# Nanobody substitutions against a stress responsive alpha-beta barrel domain protein

The target is a stress responsive alpha-beta barrel domain protein from Candidatus Roizmanbacteria.

Target sequence, possibly one domain of the protein: MARWRSGNADVCKTSTAGVRFPHAPPSMIVHLALYKWKKTANKEEVNRIVKKIKLLKNRIEGIKDIKAGENFSKYNLGYSHAFVVFAEDKKSLEKYKNNKTHKEIAIKIERIEEESLGFDFED

Starting nanobody (the binder), numbered sequentially along the chain: QVQLVESGGGVVQTGDSLMLSCTVSGHIDDIRTLGWFRQTPRKQREFVAAIRVLSGREIYGNSVKGRFTVSRDNAKNMVYLRMNSLKPEDTAVYFCAVNDGRGSLPRLPEMYDYWGQGTQVTVSS

The two are predicted to dock like this:
Amino acid sequence: MARWRSGNADVCKTSTAGVRFPHAPPSMIVHLALYKWKKTANKEEVNRIVKKIKLLKNRIEGIKDIKAGENFSKYNLGYSHAFVVFAEDKKSLEKYKNNKTHKEIAIKIERIEEESLGFDFED
Amino acid sequence: QVQLVESGGGVVQTGDSLMLSCTVSGHIDDIRTLGWFRQTPRKQREFVAAIRVLSGREIYGNSVKGRFTVSRDNAKNMVYLRMNSLKPEDTAVYFCAVNDGRGSLPRLPEMYDYWGQGTQVTVSS
């Protein structure tokens, strides 16, 4: 670590006080979706939907990752699945939401969902 | 912004049919659910029906299922509520509402971002 030495104590204090903690992660958008399926929903169809959504990370620029899985928490109110999309920015998330393959999957989801909840935040 | 204007309300007799319309205008690209609610004095808004934009899936409140039909015309940006076999208990102010896809809890008024002014439906005995 280089020490800054100027002609007065301000440089030493400034170099100590001017060191920023560069631990803030880059901003990204986290898009979370929770699903409760109809009682009549076919589990194999739900599993296919999960697989198809996860593959979209490889097809949409600005999507860093997609995680999805079955809920194992006891107090879940019937919400059995979650999808999490990590996007570089809001523009990338909009590309994801408007992607043709995503919309085709969303049509299938809308037919079998009972309820869903979305939660978007910046991290 | 999104603007919603209901029409078609009025006074009818028990057993009659009525169709409500809602014109949806403005920035509509993100709309995912179009809903109908109703309210009587001193009561919370009651969910009536909703239609999902992408799939066309229809959702109905228990008190109207089998009697009411929700539909939409994408070309005209309109949503409709066909009300058959009307009862005095259907008397209310009817509101159309939209949400921009933040989830699918269509029965909850809190999930709707934009609301119309409402149109009165009165069903006489």

All structures and effects on binding described here are computed, and should be read as plausible estimates rather than measurements.

## The CDR2 and CDR3 loops

Round 1 changes binder arginine 52 to isoleucine, serine 55 to alanine and glycine 103 to aspartate. Against the target, this form is predicted to perform far worse than the starting design, and it is dropped. In the starting complex, Arg52 forms salt bridges with target Glu110 and Glu113, Ser55 hydrogen-bonds to Glu110, and Gly103 grazes the target strand from Ser116 to Gly118. The variant cannot be placed reliably. Removing two polar partners of an acidic surface while adding a negative charge is a plausible cause.

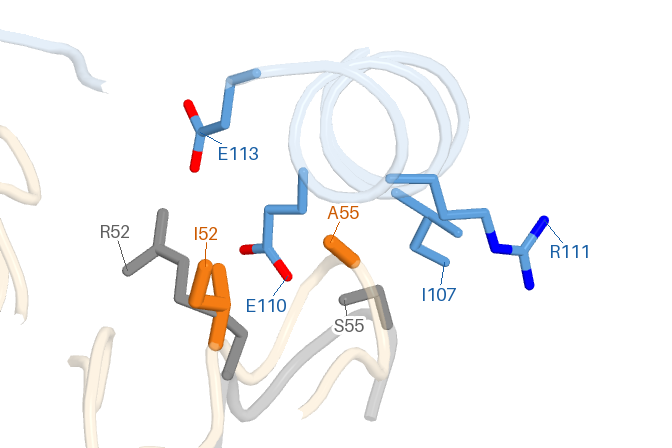
Serine 55 to alanine and arginine 52 to isoleucine, overlaid on the earlier pose near target Glu110 and Glu113, with old side chains gray, new ones orange and target residues blue. Each close-up shows one of several predicted models, with close polar atoms joined by dashes; the description keeps to bonds found in a majority of the models.

Round 2 changes binder valine 53 to threonine, arginine 102 to serine and serine 104 to threonine. The variant shows essentially unchanged predicted binding and is not kept. Position 53 makes no stable contact in either form, and Ser102 only brushes target Gly118 and Asp120. Thr104 adds packing on target Glu113 but otherwise acts much like serine, hydrogen-bonding to that glutamate and pairing its backbone with target Ser116.

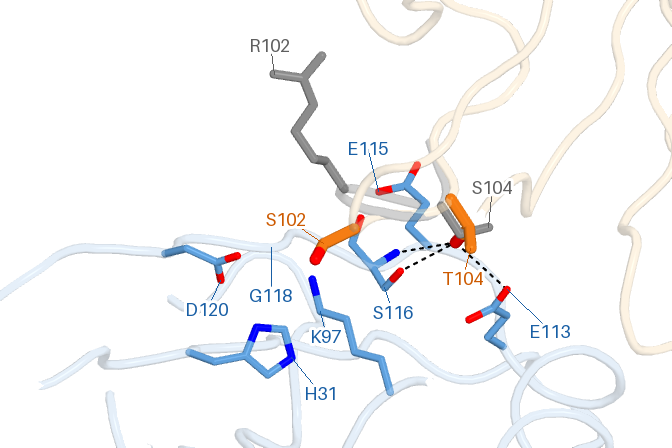
Serine 104 to threonine and arginine 102 to serine, with target Glu113, Ser116, Gly118 and Asp120.

Round 3 changes binder arginine 102 to aspartate, serine 104 to asparagine and leucine 105 to arginine. Together these likely favor complex formation, and the variant becomes the best design so far. Where Arg102 had no lasting partner, Asp102 forms a salt bridge with target Lys97, despite lying near target Asp120. Asn104 keeps the hydrogen bonds of serine and also packs against target Glu113. Leu105 merely rested on target Glu115, whereas Arg105 pairs with its charge and reaches Leu117. The two new salt bridges may explain the gain, although no substitution is tested alone.

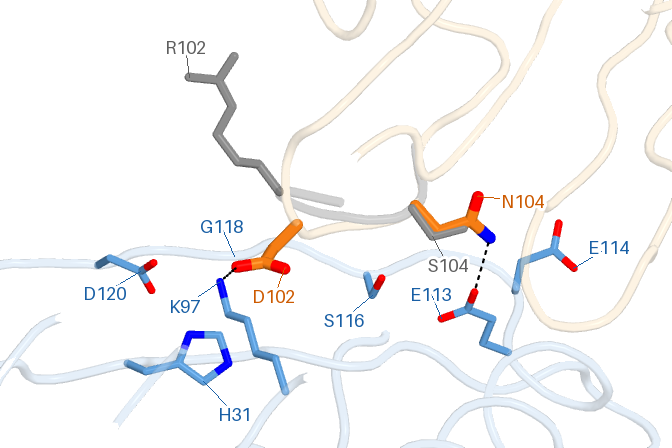
Serine 104 to asparagine and arginine 102 to aspartate, with target Lys97, Glu113, Ser116 and Asp120.

## Around the target helix and its neighboring strand

In round 4, binder arginine 52 to serine and arginine 57 to isoleucine are built into the best design so far. The variant is predicted to be the weaker binder and is set aside. Arg52 had paired with target Glu110 and Glu113, while Arg57 hydrogen-bonded to their backbones, albeit near the like charge of target Lys38. No dependable pose emerges without the two arginines, so the loss cannot be traced to either.

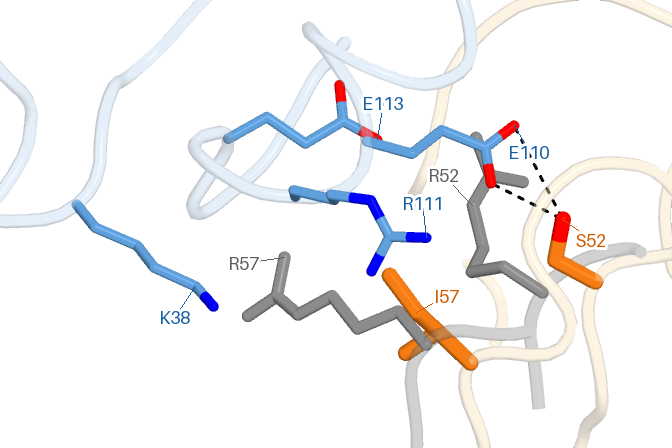
Arginine 57 to isoleucine and arginine 52 to serine, with target Lys38, Glu110 and Glu113.

When round 5 changes binder arginine 32 to leucine and leucine 54 to phenylalanine, contact with the target should weaken greatly. Neither is retained. Arg32 had no persistent contact, and Leu54 lay against target Glu110. The rigid aromatic ring may fit poorly beside the helix, but the variant's placement is too uncertain to confirm this.

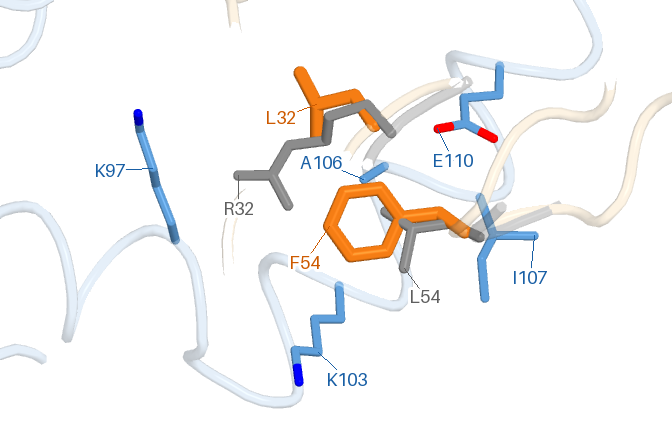
Leucine 54 to phenylalanine and arginine 32 to leucine, with target Lys97, Ala106, Ile107 and Glu110.

For round 6, binder glycine 103 to tyrosine with arginine 105 to aspartate, the estimate is a large loss in affinity, and the pair is discarded. Again the model finds no convincing arrangement. Aspartate would turn the salt bridge with target Glu115 into a repulsion, and tyrosine puts a large ring where glycine skimmed the strand. Either could be responsible.

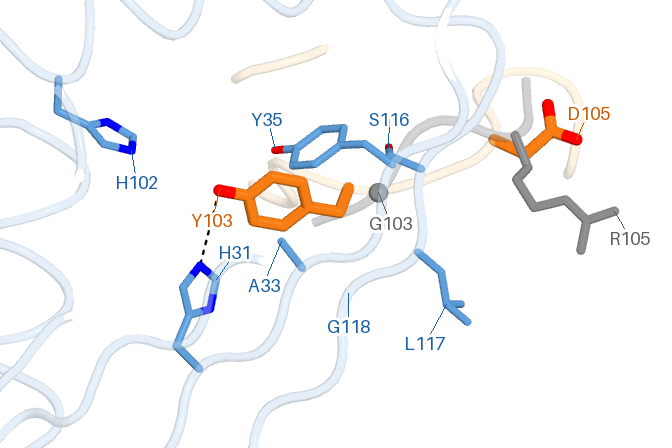
Glycine 103 to tyrosine and arginine 105 to aspartate, with target Ser116, Leu117 and Gly118.

Round 7 changes binder aspartate 29 to serine, arginine 52 to lysine and arginine 57 to valine. This form is predicted to outperform the best design so far, and all three are carried forward. Position 29 stays off the interface. Lys52 keeps the packing on target Glu110 and the salt bridge to Glu113, but not the one to Glu110. Val57 gives up arginine's hydrogen bonds, removes the like charge near target Lys38 and packs against target Arg111. Binder Leu54 now rests on target Ala106 and Ile107, suggesting that closer nonpolar contact with the helix outweighs the lost polar bonds.

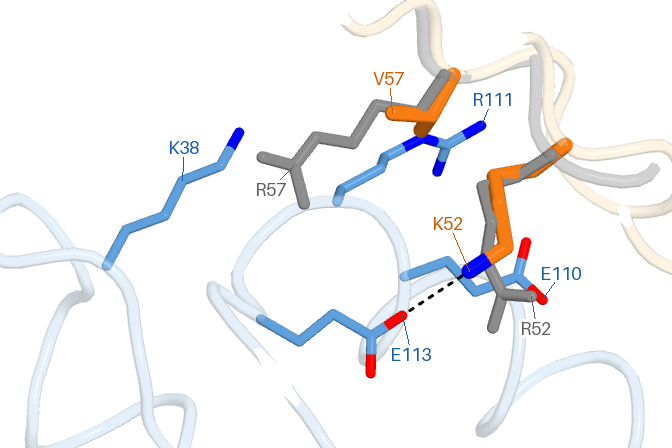
Arginine 57 to valine and arginine 52 to lysine, with target Lys38, Glu110, Arg111 and Glu113.

Round 8 changes binder lysine 52 to arginine, valine 57 to leucine and glycine 103 to glutamine. The variant shows poorer predicted binding and is not adopted. Arg52 restores the salt bridge to target Glu110, but Leu57 loses valine's packing on Arg111 and only grazes Glu110. Gln103 finds no partner, and binder Leu54 leaves target Ala106. The extra ion pair apparently does not compensate for the looser fit.

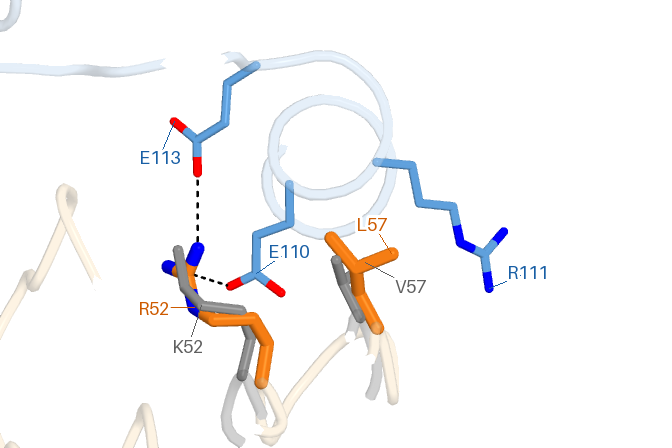
Lysine 52 to arginine and valine 57 to leucine, with target Glu110, Arg111 and Glu113.

## The acidic patch and the CDR1 loop

Round 9 changes binder lysine 52 to serine and asparagine 104 to phenylalanine. The pair likely leaves complex formation about unaffected, and the best design so far stands. Ser52 trades the salt bridge with target Glu113 for a hydrogen bond to Glu110, while binder Arg32 picks up salt bridges to both, perhaps in compensation. Phe104 replaces asparagine's hydrogen bonds to target Glu113 and Glu114 with packing and keeps the backbone pairing with Ser116. Serine at 52, also present in round 4, thus seems tolerable in some settings.

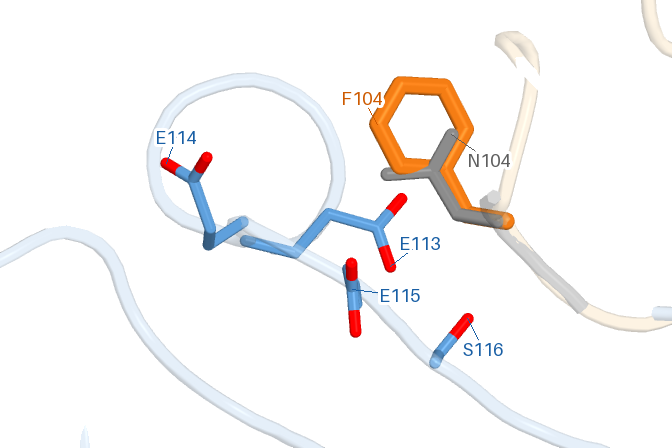
Asparagine 104 to phenylalanine, with target Glu113, Glu114, Glu115 and Ser116.

The round 10 variant carries binder aspartate 102 to glutamate, arginine 105 to isoleucine and tyrosine 112 to tryptophan. It is expected to bind more weakly and is dropped. Glu102 touches target Lys97 without forming aspartate's salt bridge, Ile105 loses target Glu115 altogether, and position 112 remains out of contact. Binder Lys52 and Asn104 also lose their polar bonds to target Glu113. New hydrogen bonds from CDR1 to target Lys97 and Asn98 do not appear to offset these losses.

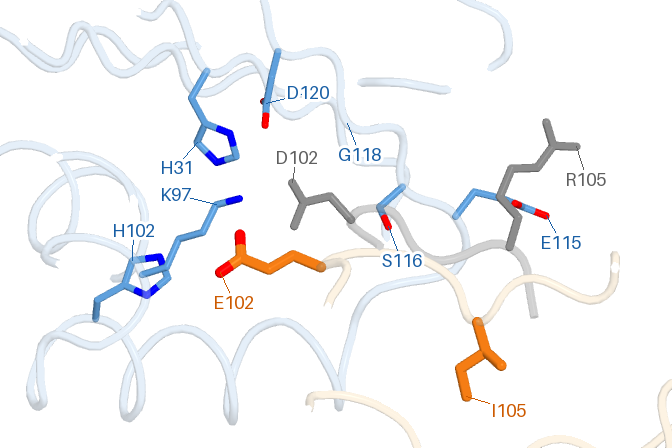
Aspartate 102 to glutamate and arginine 105 to isoleucine, with target Lys97, Glu115 and Asp120.

When round 11 changes binder isoleucine 28 to threonine and tyrosine 112 to tryptophan, contact with the target should strengthen. This variant becomes the best design so far. Neither position holds a contact before or after, and the only addition is packing of binder Asn104 on target Glu115. The contacts do not really explain the gain, which may arise indirectly through loop shape.

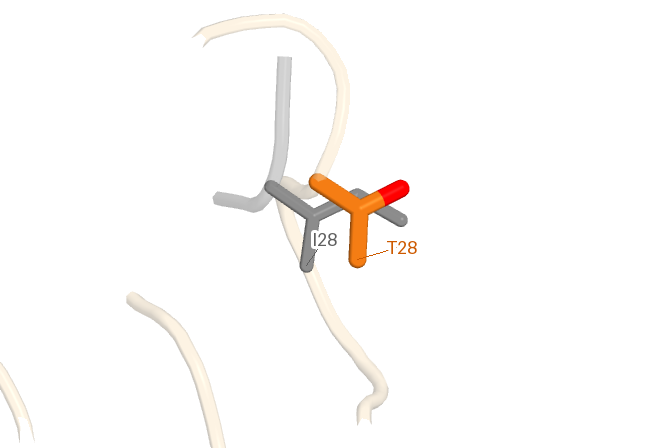
Isoleucine 28 to threonine, with no target residue near enough to be drawn.

## CDR3 along the target strand

For round 12, binder leucine 34 to methionine, asparagine 99 to arginine and glycine 103 to isoleucine, the estimate is a large drop in affinity. None is kept. The three new side chains make no stable contact, and the nanobody shifts on the target. Binder Asp102 loses its salt bridge to target Lys97, and binder Leu54 leaves target Ala106. Binder Arg32 gains a hydrogen bond to target Asn98, but like charges now meet: Arg32 with target Lys103, and binder Asp30 with target Glu94.

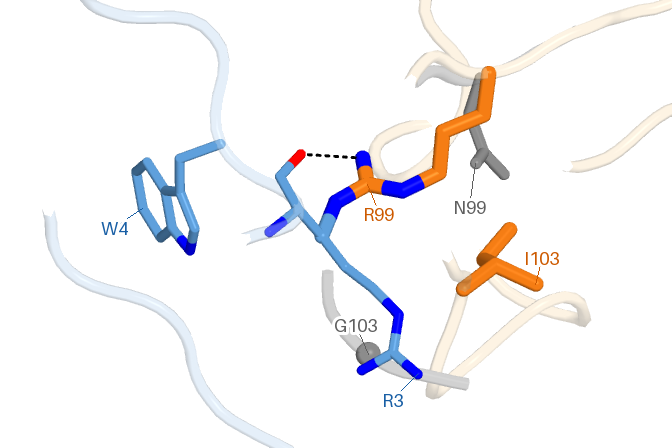
Glycine 103 to isoleucine and asparagine 99 to arginine, with the old binder overlaid on the new pose near target Arg3 and Trp4.

Round 13 changes binder leucine 34 to methionine, glutamate 58 to threonine and glycine 103 to isoleucine. This form is predicted to perform far worse than the best design so far and is discarded. Positions 34 and 58 stay clear of the target, and Ile103 just brushes target Ser116. Although binder Asn104 gains packing on target Leu117, the contacts to target Lys97 and Ala106 disappear again. Suspicion falls on the two substitutions shared with round 12.

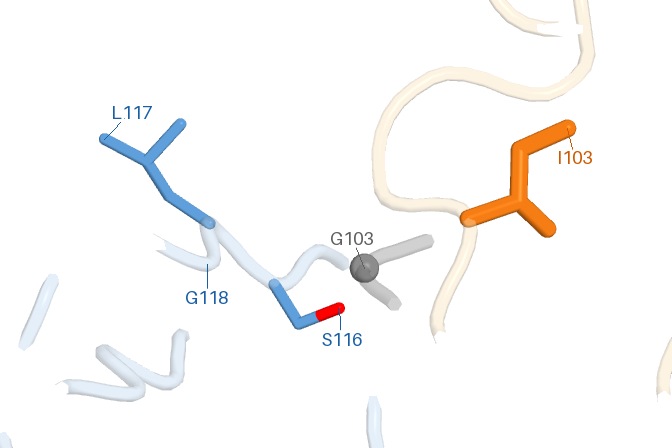
Glycine 103 to isoleucine, with target Ser116, Leu117 and Gly118.

Round 14 changes binder arginine 32 to lysine and glycine 103 to isoleucine. The variant shows much poorer predicted binding and is not retained. Lys32 avoids arginine's close approach to target Lys97, Ile103 only skims the strand, and binder Asn104 loses its packing on target Glu115. These contact changes are small for so large a loss. Isoleucine is the common factor in three such losses, suggesting that its branched side chain disturbs a loop conformation that glycine allows.

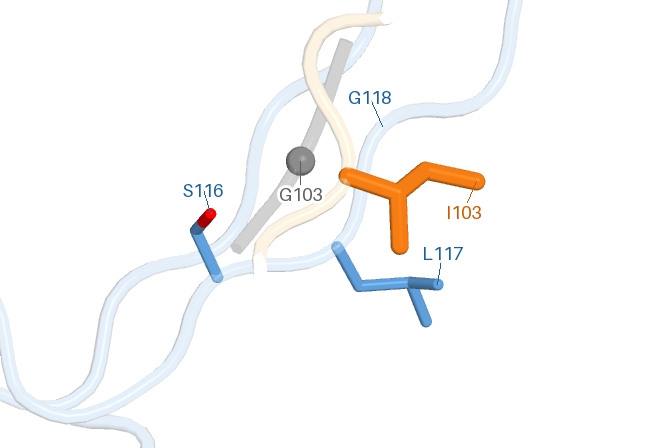
Glycine 103 to isoleucine, beside the target strand from Ser116 to Gly118.

Round 15 changes binder arginine 32 to serine, glycine 103 to alanine and arginine 105 to lysine. The combination likely disfavors complex formation and is set aside. Ser32 removes the like charge near target Lys97, Ala103 packs on target Leu117, and Lys105 packs on Glu115, which Arg105 by now touches only lightly. These seemingly helpful changes do not account for the outcome. Even a methyl group at 103 may cost needed backbone freedom.

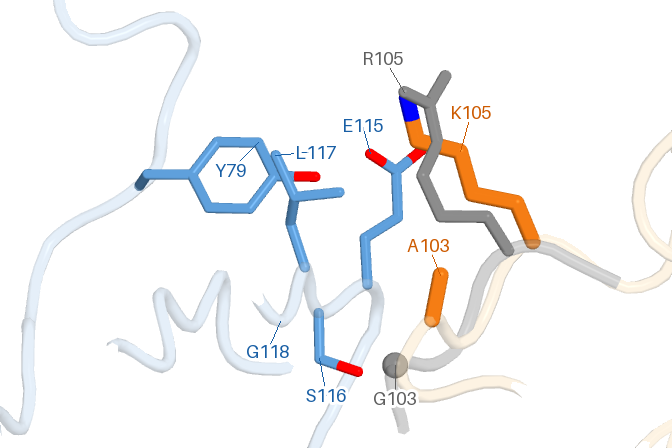
Arginine 105 to lysine and glycine 103 to alanine, with target Tyr79, Glu115 and Leu117.

## Across the helix and strand

In round 16, binder serine 55 to isoleucine, glycine 103 to lysine and asparagine 104 to arginine are built into the best design so far. The variant is predicted to be much the weaker binder, has no reliable pose and is dropped. Isoleucine lacks the hydroxyl that Ser55 offers target Glu110, and two long side chains arrive beside the backbone pairing with target Ser116. Both parts of the interface may be disturbed.

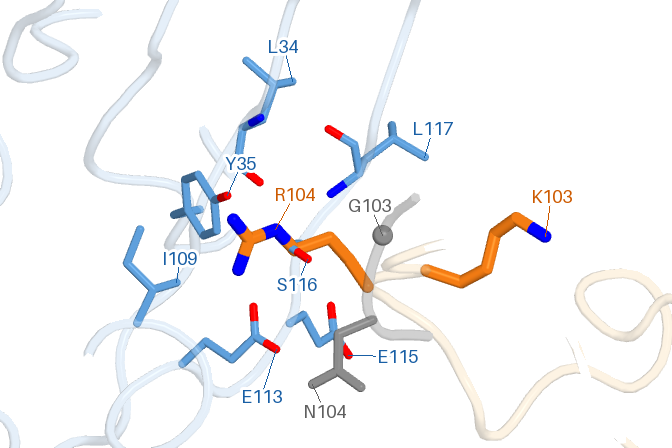
Asparagine 104 to arginine and glycine 103 to lysine, overlaid on the earlier pose near target Glu113, Glu115, Ser116 and Leu117.

When round 17 changes binder valine 57 to histidine, glycine 103 to arginine and arginine 105 to leucine, binding should weaken. The best design so far stands. His57 keeps valine's packing on target Glu110 and Arg111 and adds a hydrogen bond to Lys38. Arg103 hydrogen-bonds to target His31 and lies across Ala33 and the strand, while Leu105 packs on Glu115. The richer contacts leave the loss unexplained, though replacing glycine may again carry a conformational cost.

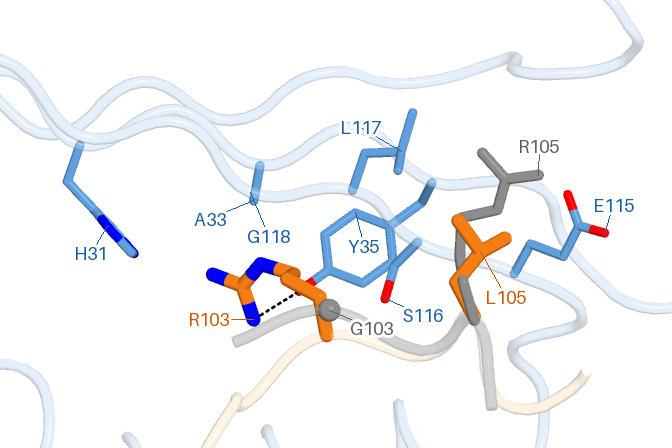
Glycine 103 to arginine and arginine 105 to leucine, with target His31, Ala33, Glu115 and Leu117.

For round 18, binder lysine 52 to tyrosine, leucine 54 to isoleucine and aspartate 102 to serine, the estimate is a large loss in affinity, and none is kept. Tyr52 still packs on target Glu110 and adds a hydrogen bond to Glu113. However, Ile54 keeps only target Ile107, losing Ala106, and Ser102 cannot form the salt bridge with Lys97. Binder Asn104 also loses its contacts with target Glu113 through Glu115. The loss probably reflects loosening at several points.

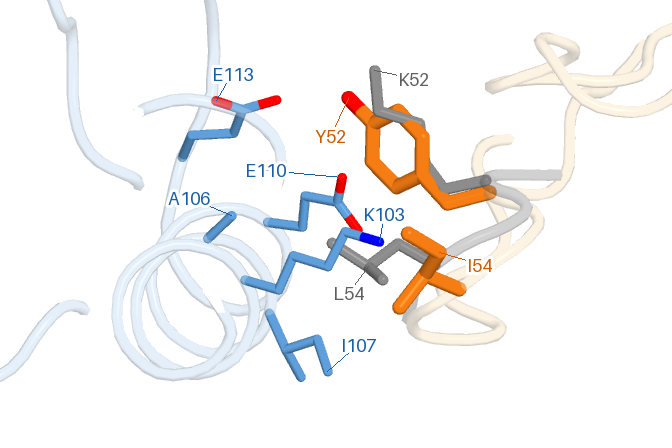
Leucine 54 to isoleucine and lysine 52 to tyrosine, with target Ala106, Ile107, Glu110 and Glu113.

## The interface as a whole

The best design overall comes from round 11 and combines the substitutions of rounds 3, 7 and 11. It is predicted to bind far better than the starting nanobody, with moderate confidence in the modelled interface.

Final sequence: QVQLVESGGGVVQTGDSLMLSCTVSGHTSDIRTLGWFRQTPRKQREFVAAIKVLSGVEIYGNSVKGRFTVSRDNAKNMVYLRMNSLKPEDTAVYFCAVNDGDGNRPRLPEMWDYWGQGTQVTVSS

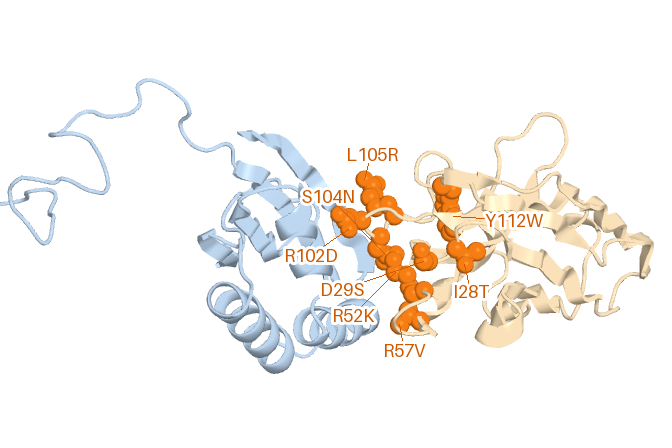
The whole final complex, with the target pale blue, the binder pale orange and side chains that differ from the start shown as orange spheres.

Because substitutions always come in groups, preferences at single positions remain inferences. On the target helix, the predictions favor a closely packed CDR2: leucine at binder position 54 against Ala106 and Ile107, a small hydrogen-bonding serine at 55 against Glu110, and a compact valine at 57 against Glu110 and Arg111. Lysine at 52 packs on Glu110, although serine is tolerated in one setting.

In CDR3, the predictions favor aspartate at 102 to pair with target Lys97, and backbone pairing between position 104 and target Ser116. Asparagine serves at 104, but the pairing also survives with serine, threonine and phenylalanine. Arginine at 105 suits the nearby target Glu115, though their salt bridge does not persist in the final model. Thr28 and Trp112 accompany a predicted gain without any stable contact of their own.

The predictions argue most consistently against replacing binder Gly103, since every variant that does so fares worse, even when it gains contacts. They also discourage phenylalanine or isoleucine at 54, a nonpolar residue at 55, and a negative charge at 105 facing target Glu115.